User: The target is a BIG2 domain-containing protein from Listeria, possibly a single domain of it, and the binder is a 67-residue minibinder.

Target sequence: MRNPAPEPSSVTVDNVTKSVEVGSTVNITATVEPPESDQAVTFSTSDTSIATVSGAGVVTGVATGTATITIASKVKSTIKADVTITVTDSE

Starting binder: SRLYGKYMRALKEKAAQDPRYKALFDEQIRAYQENPDWTDAEAKAVQRRILAKVIPLYDADQAKAQQ

Co-folded model of the target and the binder:
């Protein structure tokens, strides 16, 4: 019999802000703490008309503006972190 | 590129009042909703497909406005 995994206590992201050009993508890297806990997360966007995000953490720039991507533990959704996405015009 | 950004910005802006642009804008979002686990390659494919439709629509509209 194995011990149950510890409950998630926090989500750590690689950067709390990211920039992406319209028509480009950037990835969000998230780790659930402690590392022995279930690592499954969900991603959501505050505004799909500005930026979309996949279940794999791929952020797509749709139009200029800002949007917030929320990363939440699947097993304990109150454990989450936000990333602010600034979408800029293509260079 | 500047061209990609120009057309996609026009798509969003015109979608509010023009059903031709709204249909394309909604098609983009629907494509992401139908496959919520999309990869970078899949996202780029959707964007390119939508751009291919926006460019001729927008260019034709601009040419007509100059008449």
């Amino acid at each position: 019999m194995r011990n149950p995994a510890p409950e998630p206590s926090s989500v750590t992201v690689d950067n709390v802000t990211k920039s992406v050009e319209v028509g480009s993508t950037v990835n969000i890297t998230a780790t659930v703490e402690p590392p022995e806990s279930d690592q499954a997360v969900t991603f959501s966007t505050s505004d799909t008309s500005i930026a979309t995000v996949s279940g794999a953490g791929v952020v797509t720039g749709v139009a200029t503006g800002t949007a917030t991507i929320t990363i939440a533990s699947k097993v304990k959704s109150t454990i989450k972190a936000d990333v602010t996405i600034t979408v800029t015009d293509s260079e | 590129s500047r061209l990609y950004g120009k057309y996609m910005r026009a798509l969003k802006e015109k979608a509010a009042q023009d059903p031709r642009y709204k249909a394309l804008f909604d098609e983009q979002i629907r494509a992401y909703q139908e496959n919520p686990d999309w990869t970078d390659a899949e996202a780029k494919a959707v964007q390119r497909r939508i751009l291919a439709k926006v460019i001729p629509l927008y260019d034709a509209d601009q040419a007509k406005a100059q008449q």

Where do they meet?

Reply: The binder's three helices and a loop cover target strands rich in serine and threonine, including S24, T25, T52, S54 and T60, and target loops carrying V22, T48, S49, V62 and A63. All structures and outcomes here are computed predictions, not measurements. Each variant is compared with the parent sequence, the best design up to that point.

User: Binder Y32, in helix 2, rests on target T52 and T60. Does Y32Q improve complementarity?

Reply: No, predicted binding worsens greatly, with no reliable pose. Glutamine probably cannot replace the broad ring lying across these threonines.

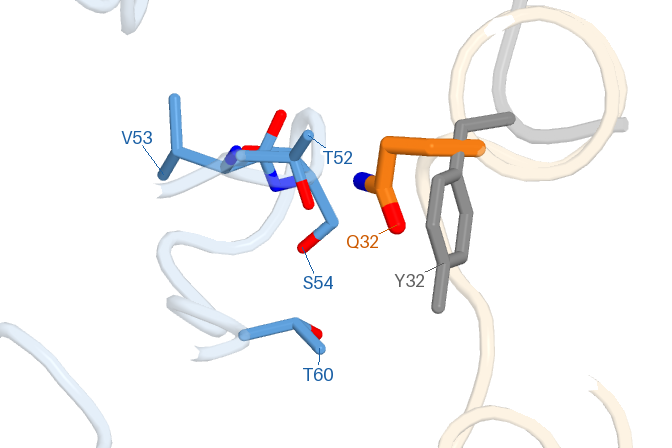
Y32Q near target T52, S54 and T60, with the old side chain gray, the new one orange and target residues blue. Throughout, dashed lines are the polar contacts of just the one model drawn; the discussion ignores those that don't recur across predictions.

User: In helix 3, binder D40 hydrogen-bonds to target T25, and binder Q47 lies against target G23 and T60. Which way does D40S with Q47R shift affinity?

Reply: Downward; predicted affinity drops sharply, and the binder's placement becomes uncertain. Serine may fall short of the hydrogen bond, or arginine may crowd the surface.

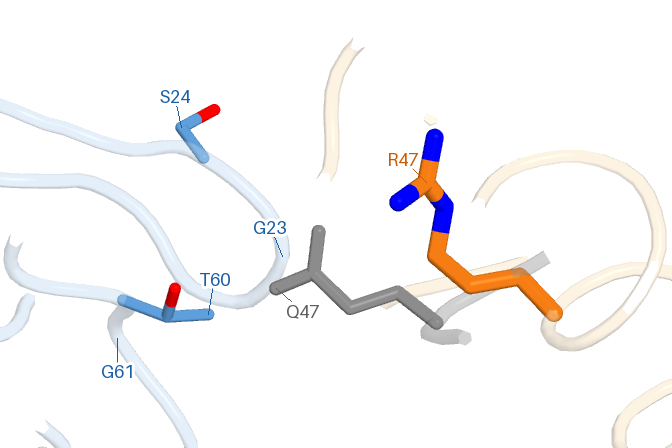
Q47R near target G23, S24, T60 and G61.

User: Binder Y4, in helix 1, contacts target V22 and G23, while binder I29, in helix 2, meets target T48. What consequence do Y4L and I29R have together?

Reply: Modelled binding becomes much weaker, without a dependable pose. A lost ring or a charge placed against neutral residues could be responsible.

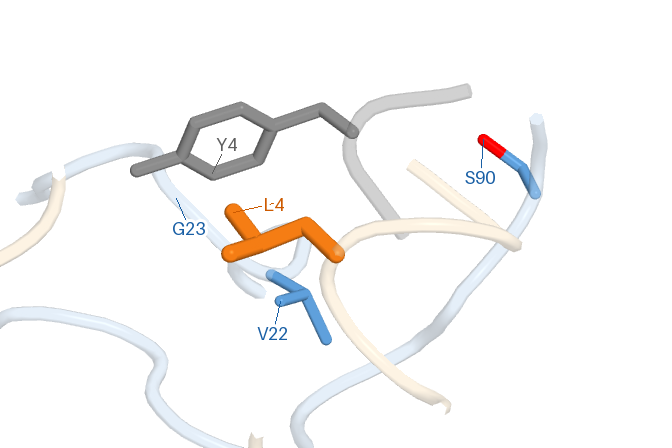
Y4L near target V22, G23 and S90.

User: Binder G5, in helix 1, grazes target S90. The binder's loop residue W38 covers target T52, V53 and S54, its backbone hydrogen-bonding to that serine. Tell me whether G5S with W38L affects binding.

Reply: It seems to: predicted binding improves, and both mutations carry forward. The pose shifts, leaving S5 near target D89 and L38 brushing target T25, V58 and T60. Binder I29 gains target T52 and V62, and binder Y32 also reaches that valine, while helix 1 loses some contacts. Removing the bulky tryptophan may let helix 2 settle, though neither mutation is tested alone.

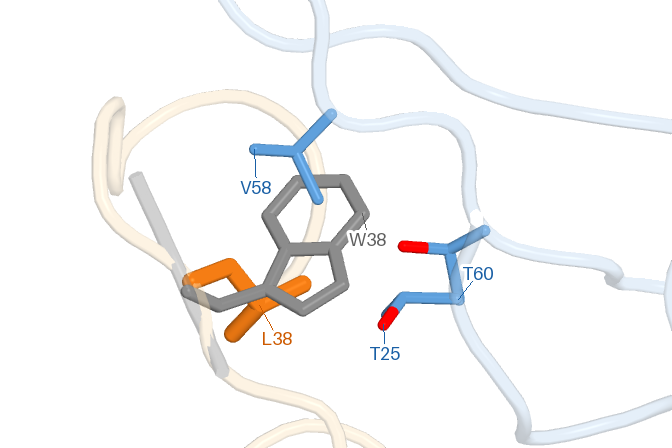
W38L near target T25, V58 and T60, with the old binder laid onto the new pose.

User: Binder K12, in helix 1, leans on target S49 and A63. Is K12E likely to be harmful?

Reply: Yes, it is predicted to be very harmful, and no clear pose emerges. Glutamate reverses the charge and shortens the carbon chain that probably supplies the packing.

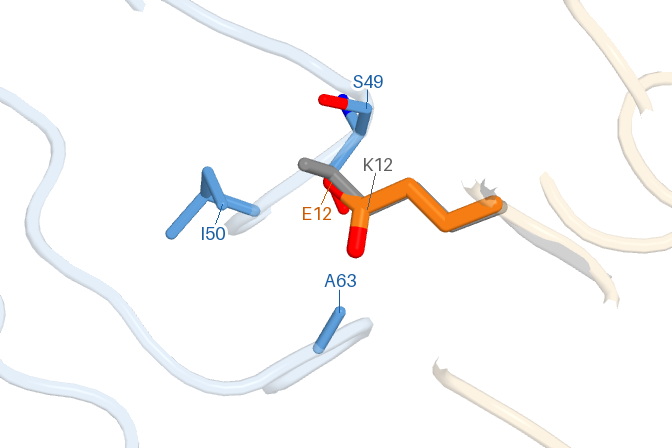
K12E laid onto the parent's pose, near target S49, I50 and A63.

User: The backbone of binder loop residue P36 hydrogen-bonds to target S54. Does P36V improve complementarity?

Reply: No, computed binding is about unchanged, so proline stays. Valine keeps the bond, which needs no particular side chain, and adds contact with target A56 to no evident benefit.

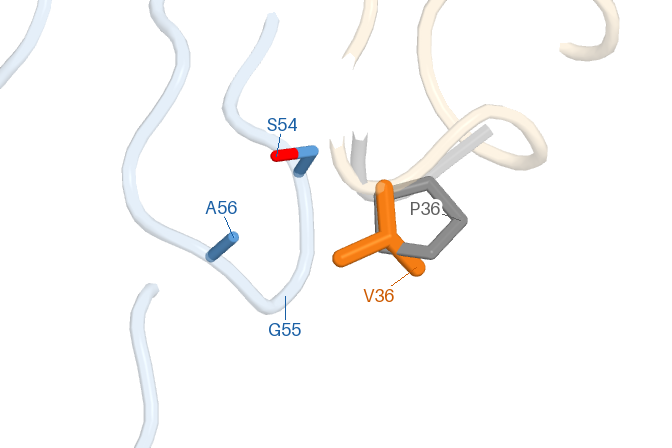
P36V near target S54, G55 and A56.

User: Binder L38 brushes target T25, V58 and T60, and binder Q47 now skims target V22 and G23. Predict how L38F with Q47R shifts affinity.

Reply: Downward; expected affinity falls steeply, with no trustworthy pose. Either larger side chain may crowd the interface. Q47R appears in both this pair and an earlier unfavorable one, but is not isolated.

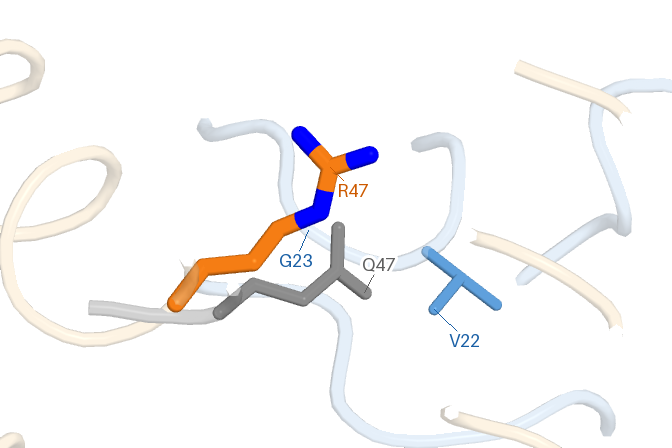
Q47R near target V22 and G23.

User: Binder K44, in helix 3, hydrogen-bonds to target S24. What consequence does K44R have?

Reply: Predicted binding becomes weaker, despite added contacts from binder L38 and D40. Arginine only grazes target G23 and S24 and loses the bond, suggesting that lysine's geometry matters beyond its charge.

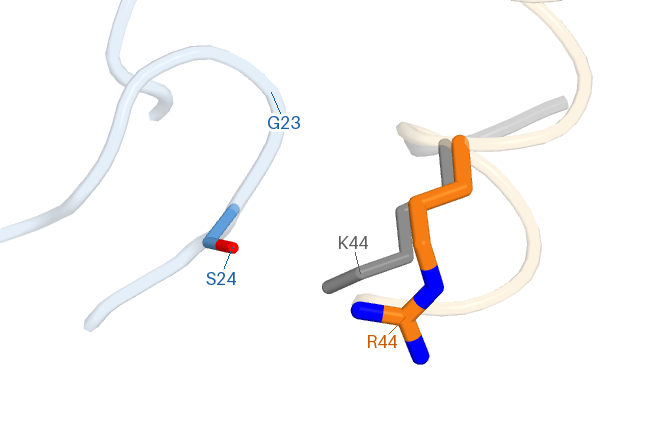
K44R near target G23 and S24.

User: Binder loop residue N35 lightly touches target S54. Tell me whether N35T affects binding.

Reply: It seems to: modelled binding improves, and N35T joins the parent sequence. Its own contact stays slight, but binder R9 regains a salt bridge with target D89, and binder F25 and L38 settle on target V62 and T60, respectively. The branched threonine may act indirectly by shaping the loop.

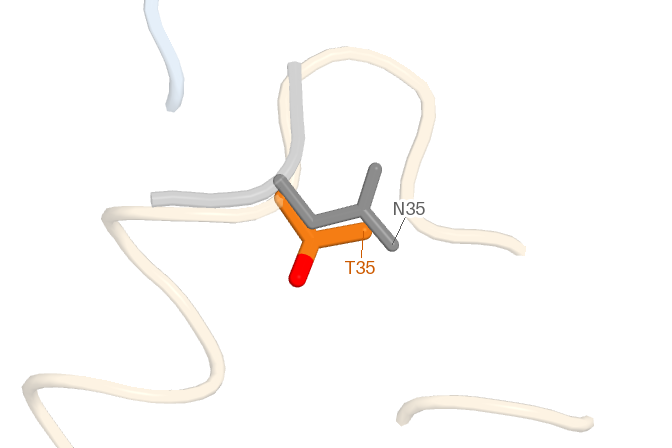
N35T, with no target residue close enough to draw.

User: Binder A43, in helix 3, just reaches target G23, T25 and T60. Is A43T likely to be harmful?

Reply: Yes, the predicted harm is large. Threonine presses against target G23 and T60, and hydrogen bonds appear elsewhere, so the contacts don't explain it. Perhaps a branched side chain suits this close-set helix poorly.

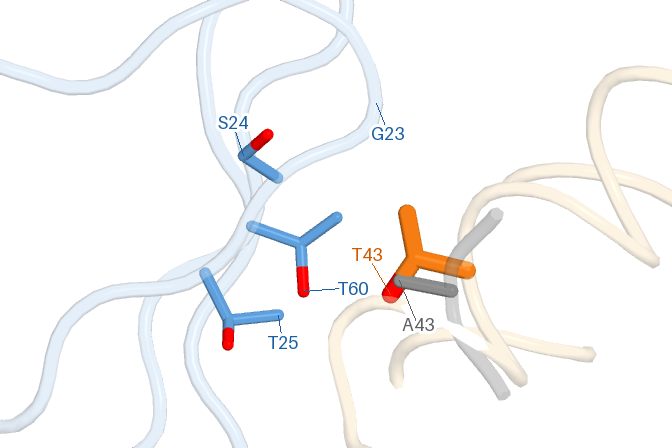
A43T near target G23, S24, T25 and T60.

User: Binder M8, in helix 1, currently rests on target V22. Does M8I improve complementarity?

Reply: Yes, predicted binding improves, and M8I is kept. Isoleucine contacts both target V22 and A63, and binder K12 returns to target S49, although the contacts gained with N35T fade. Its compact hydrocarbon probably fits this nonpolar patch better.

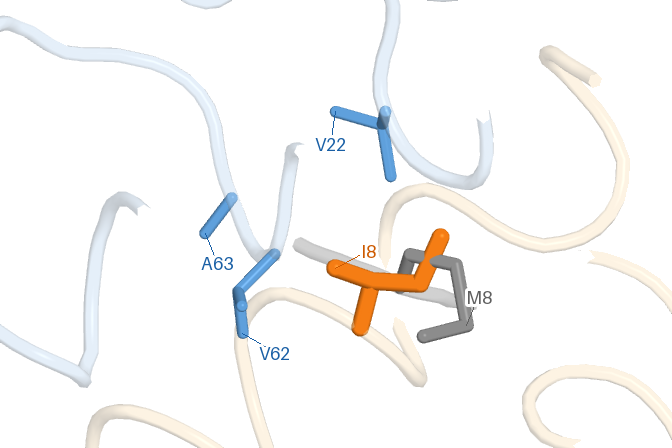
M8I near target V22, V62 and A63.

User: Binder F25, in helix 2, lies against target S49. Which way does F25L shift affinity?

Reply: Upward; predicted affinity rises, making this variant the parent sequence. Leucine only skims target S49 and V62. Binder L38 regains target T60, while binder I29 loses target V62. Less bulk may ease the fit, though the contacts give no clear reason.

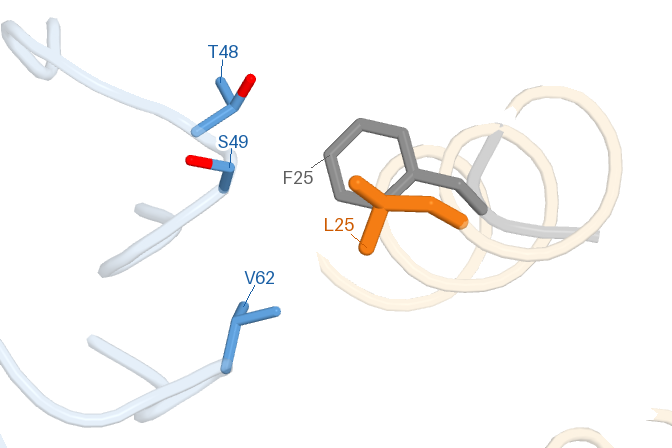
F25L near target T48, S49 and V62.

User: Binder K12 now contacts target S49, I50 and A63, and binder A43 still grazes target G23, T25 and T60. What consequence does K12L with A43L have?

Reply: Computed binding becomes far weaker, and the pose is unresolved. Leucine may lack lysine's reach or overfill alanine's space; this variant cannot separate the two.

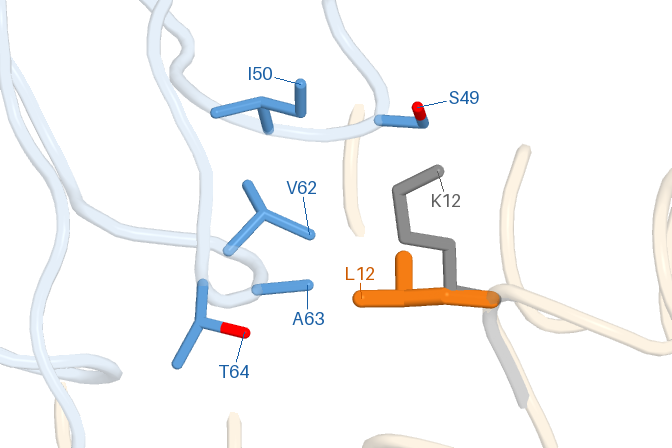
K12L laid onto the parent's pose, near target S49, I50 and A63.

User: Binder Q33, in helix 2, sits on target T52, and binder P36 has its backbone bond to target S54. Tell me whether Q33N with P36M affects binding.

Reply: It seems to: predicted binding weakens. Methionine keeps the bond and adds contact with target G55 and A56, but asparagine scarcely reaches target T52 and V53. The shortening may be the cost, although methionine could contribute.

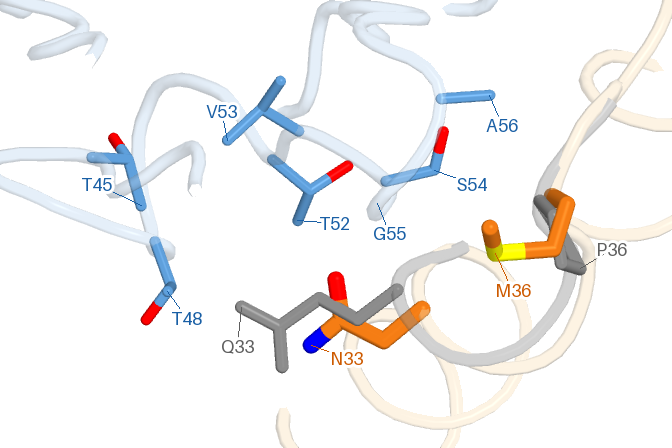
Q33N and P36M near target T52, V53, S54, G55 and A56.

User: Returning to binder K44 and its hydrogen bond to target S24, is K44Y likely to be harmful?

Reply: Yes, it is expected to be severely harmful. A backbone bond to target G23 replaces the serine bond, and binder L38 loses its packing against target T60. Like arginine, tyrosine apparently cannot stand in for lysine's amino group.

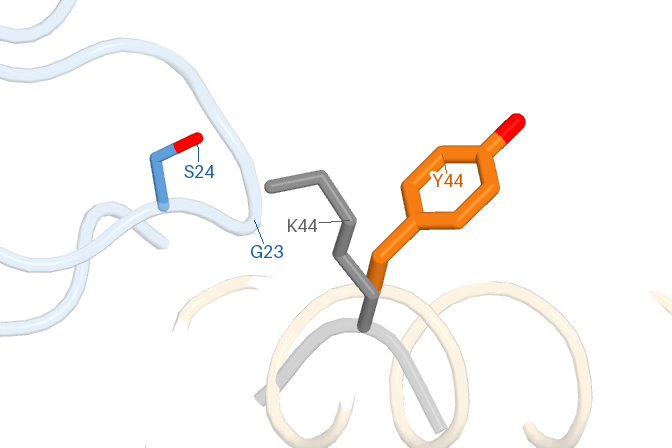
K44Y near target G23 and S24.

User: Binder K12 lies along target S49, I50 and A63, and binder I29 against target T48 and T52. Does K12Q with I29H improve complementarity?

Reply: No, modelled binding worsens greatly, leaving no credible pose. Both mutations remove aliphatic surface, and either could undermine the packing.

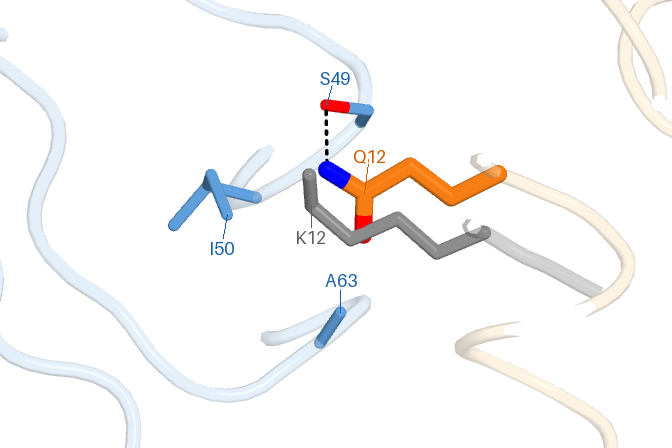
K12Q near target S49, I50 and A63.

User: Binder Y32 now spans target T52, T60 and V62. Predict how Y32I shifts affinity.

Reply: Downward; predicted affinity drops a long way, and the binder cannot be placed reliably. Neither polar glutamine nor hydrophobic isoleucine substitutes, which suggests that tyrosine's flat shape and reach matter.

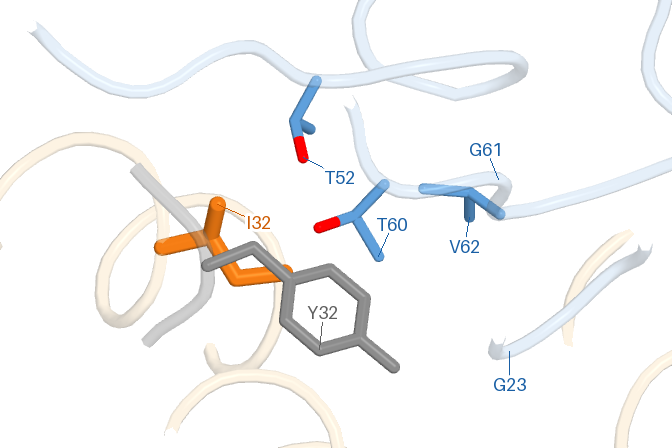
Y32I near target T52, T60 and V62.

User: Binder Q47 makes only glancing contact with target V22 and G23. What consequence does Q47A have?

Reply: Predicted binding becomes weaker. Alanine has no lasting contact with the target, so even glutamine's light touch may help.

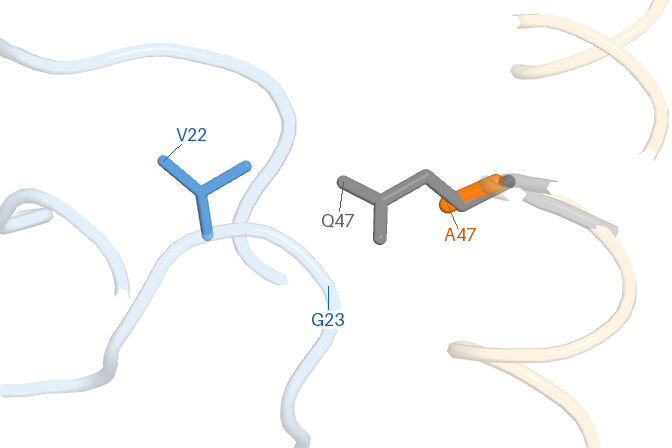
Q47A near target V22 and G23.

User: Which design is best overall?

Reply: The one carrying G5S, M8I, F25L, N35T and W38L. Its predicted binding is far better than the starting binder's, and its interface is modelled with confidence.

Final binder: SRLYSKYIRALKEKAAQDPRYKALLDEQIRAYQETPDLTDAEAKAVQRRILAKVIPLYDADQAKAQQ

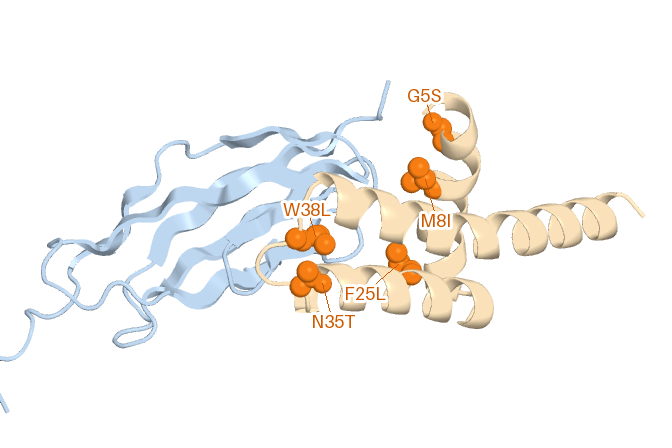
The final complex, with the target pale blue, the binder pale orange and the mutated side chains as orange spheres.

User: What does this target want from a binder?

Reply: The predictions favor a tyrosine at binder position 32, spread over target T52, T60 and V62, with binder I29 and Q33 also covering target T52. Around it they favor medium aliphatic side chains: binder I8 on target V22 and A63, binder L38 on target T25 and T60, and leucine over phenylalanine at binder position 25. The binder's long K12 lies along target S49, I50 and A63.

Hydrogen bonds serve the target's hydroxyl-rich strands: binder D40 to target T25, binder K44 to target S24, and the backbone of binder P36, where valine is tolerated, to target S54.

In the binder, the predictions argue against replacing Y32 or K44, reversing the charge of K12, enlarging A43 or trimming Q47 to alanine. Polar residues at position 29 and arginine at 47 also look unfavorable, though that evidence comes only from paired mutations.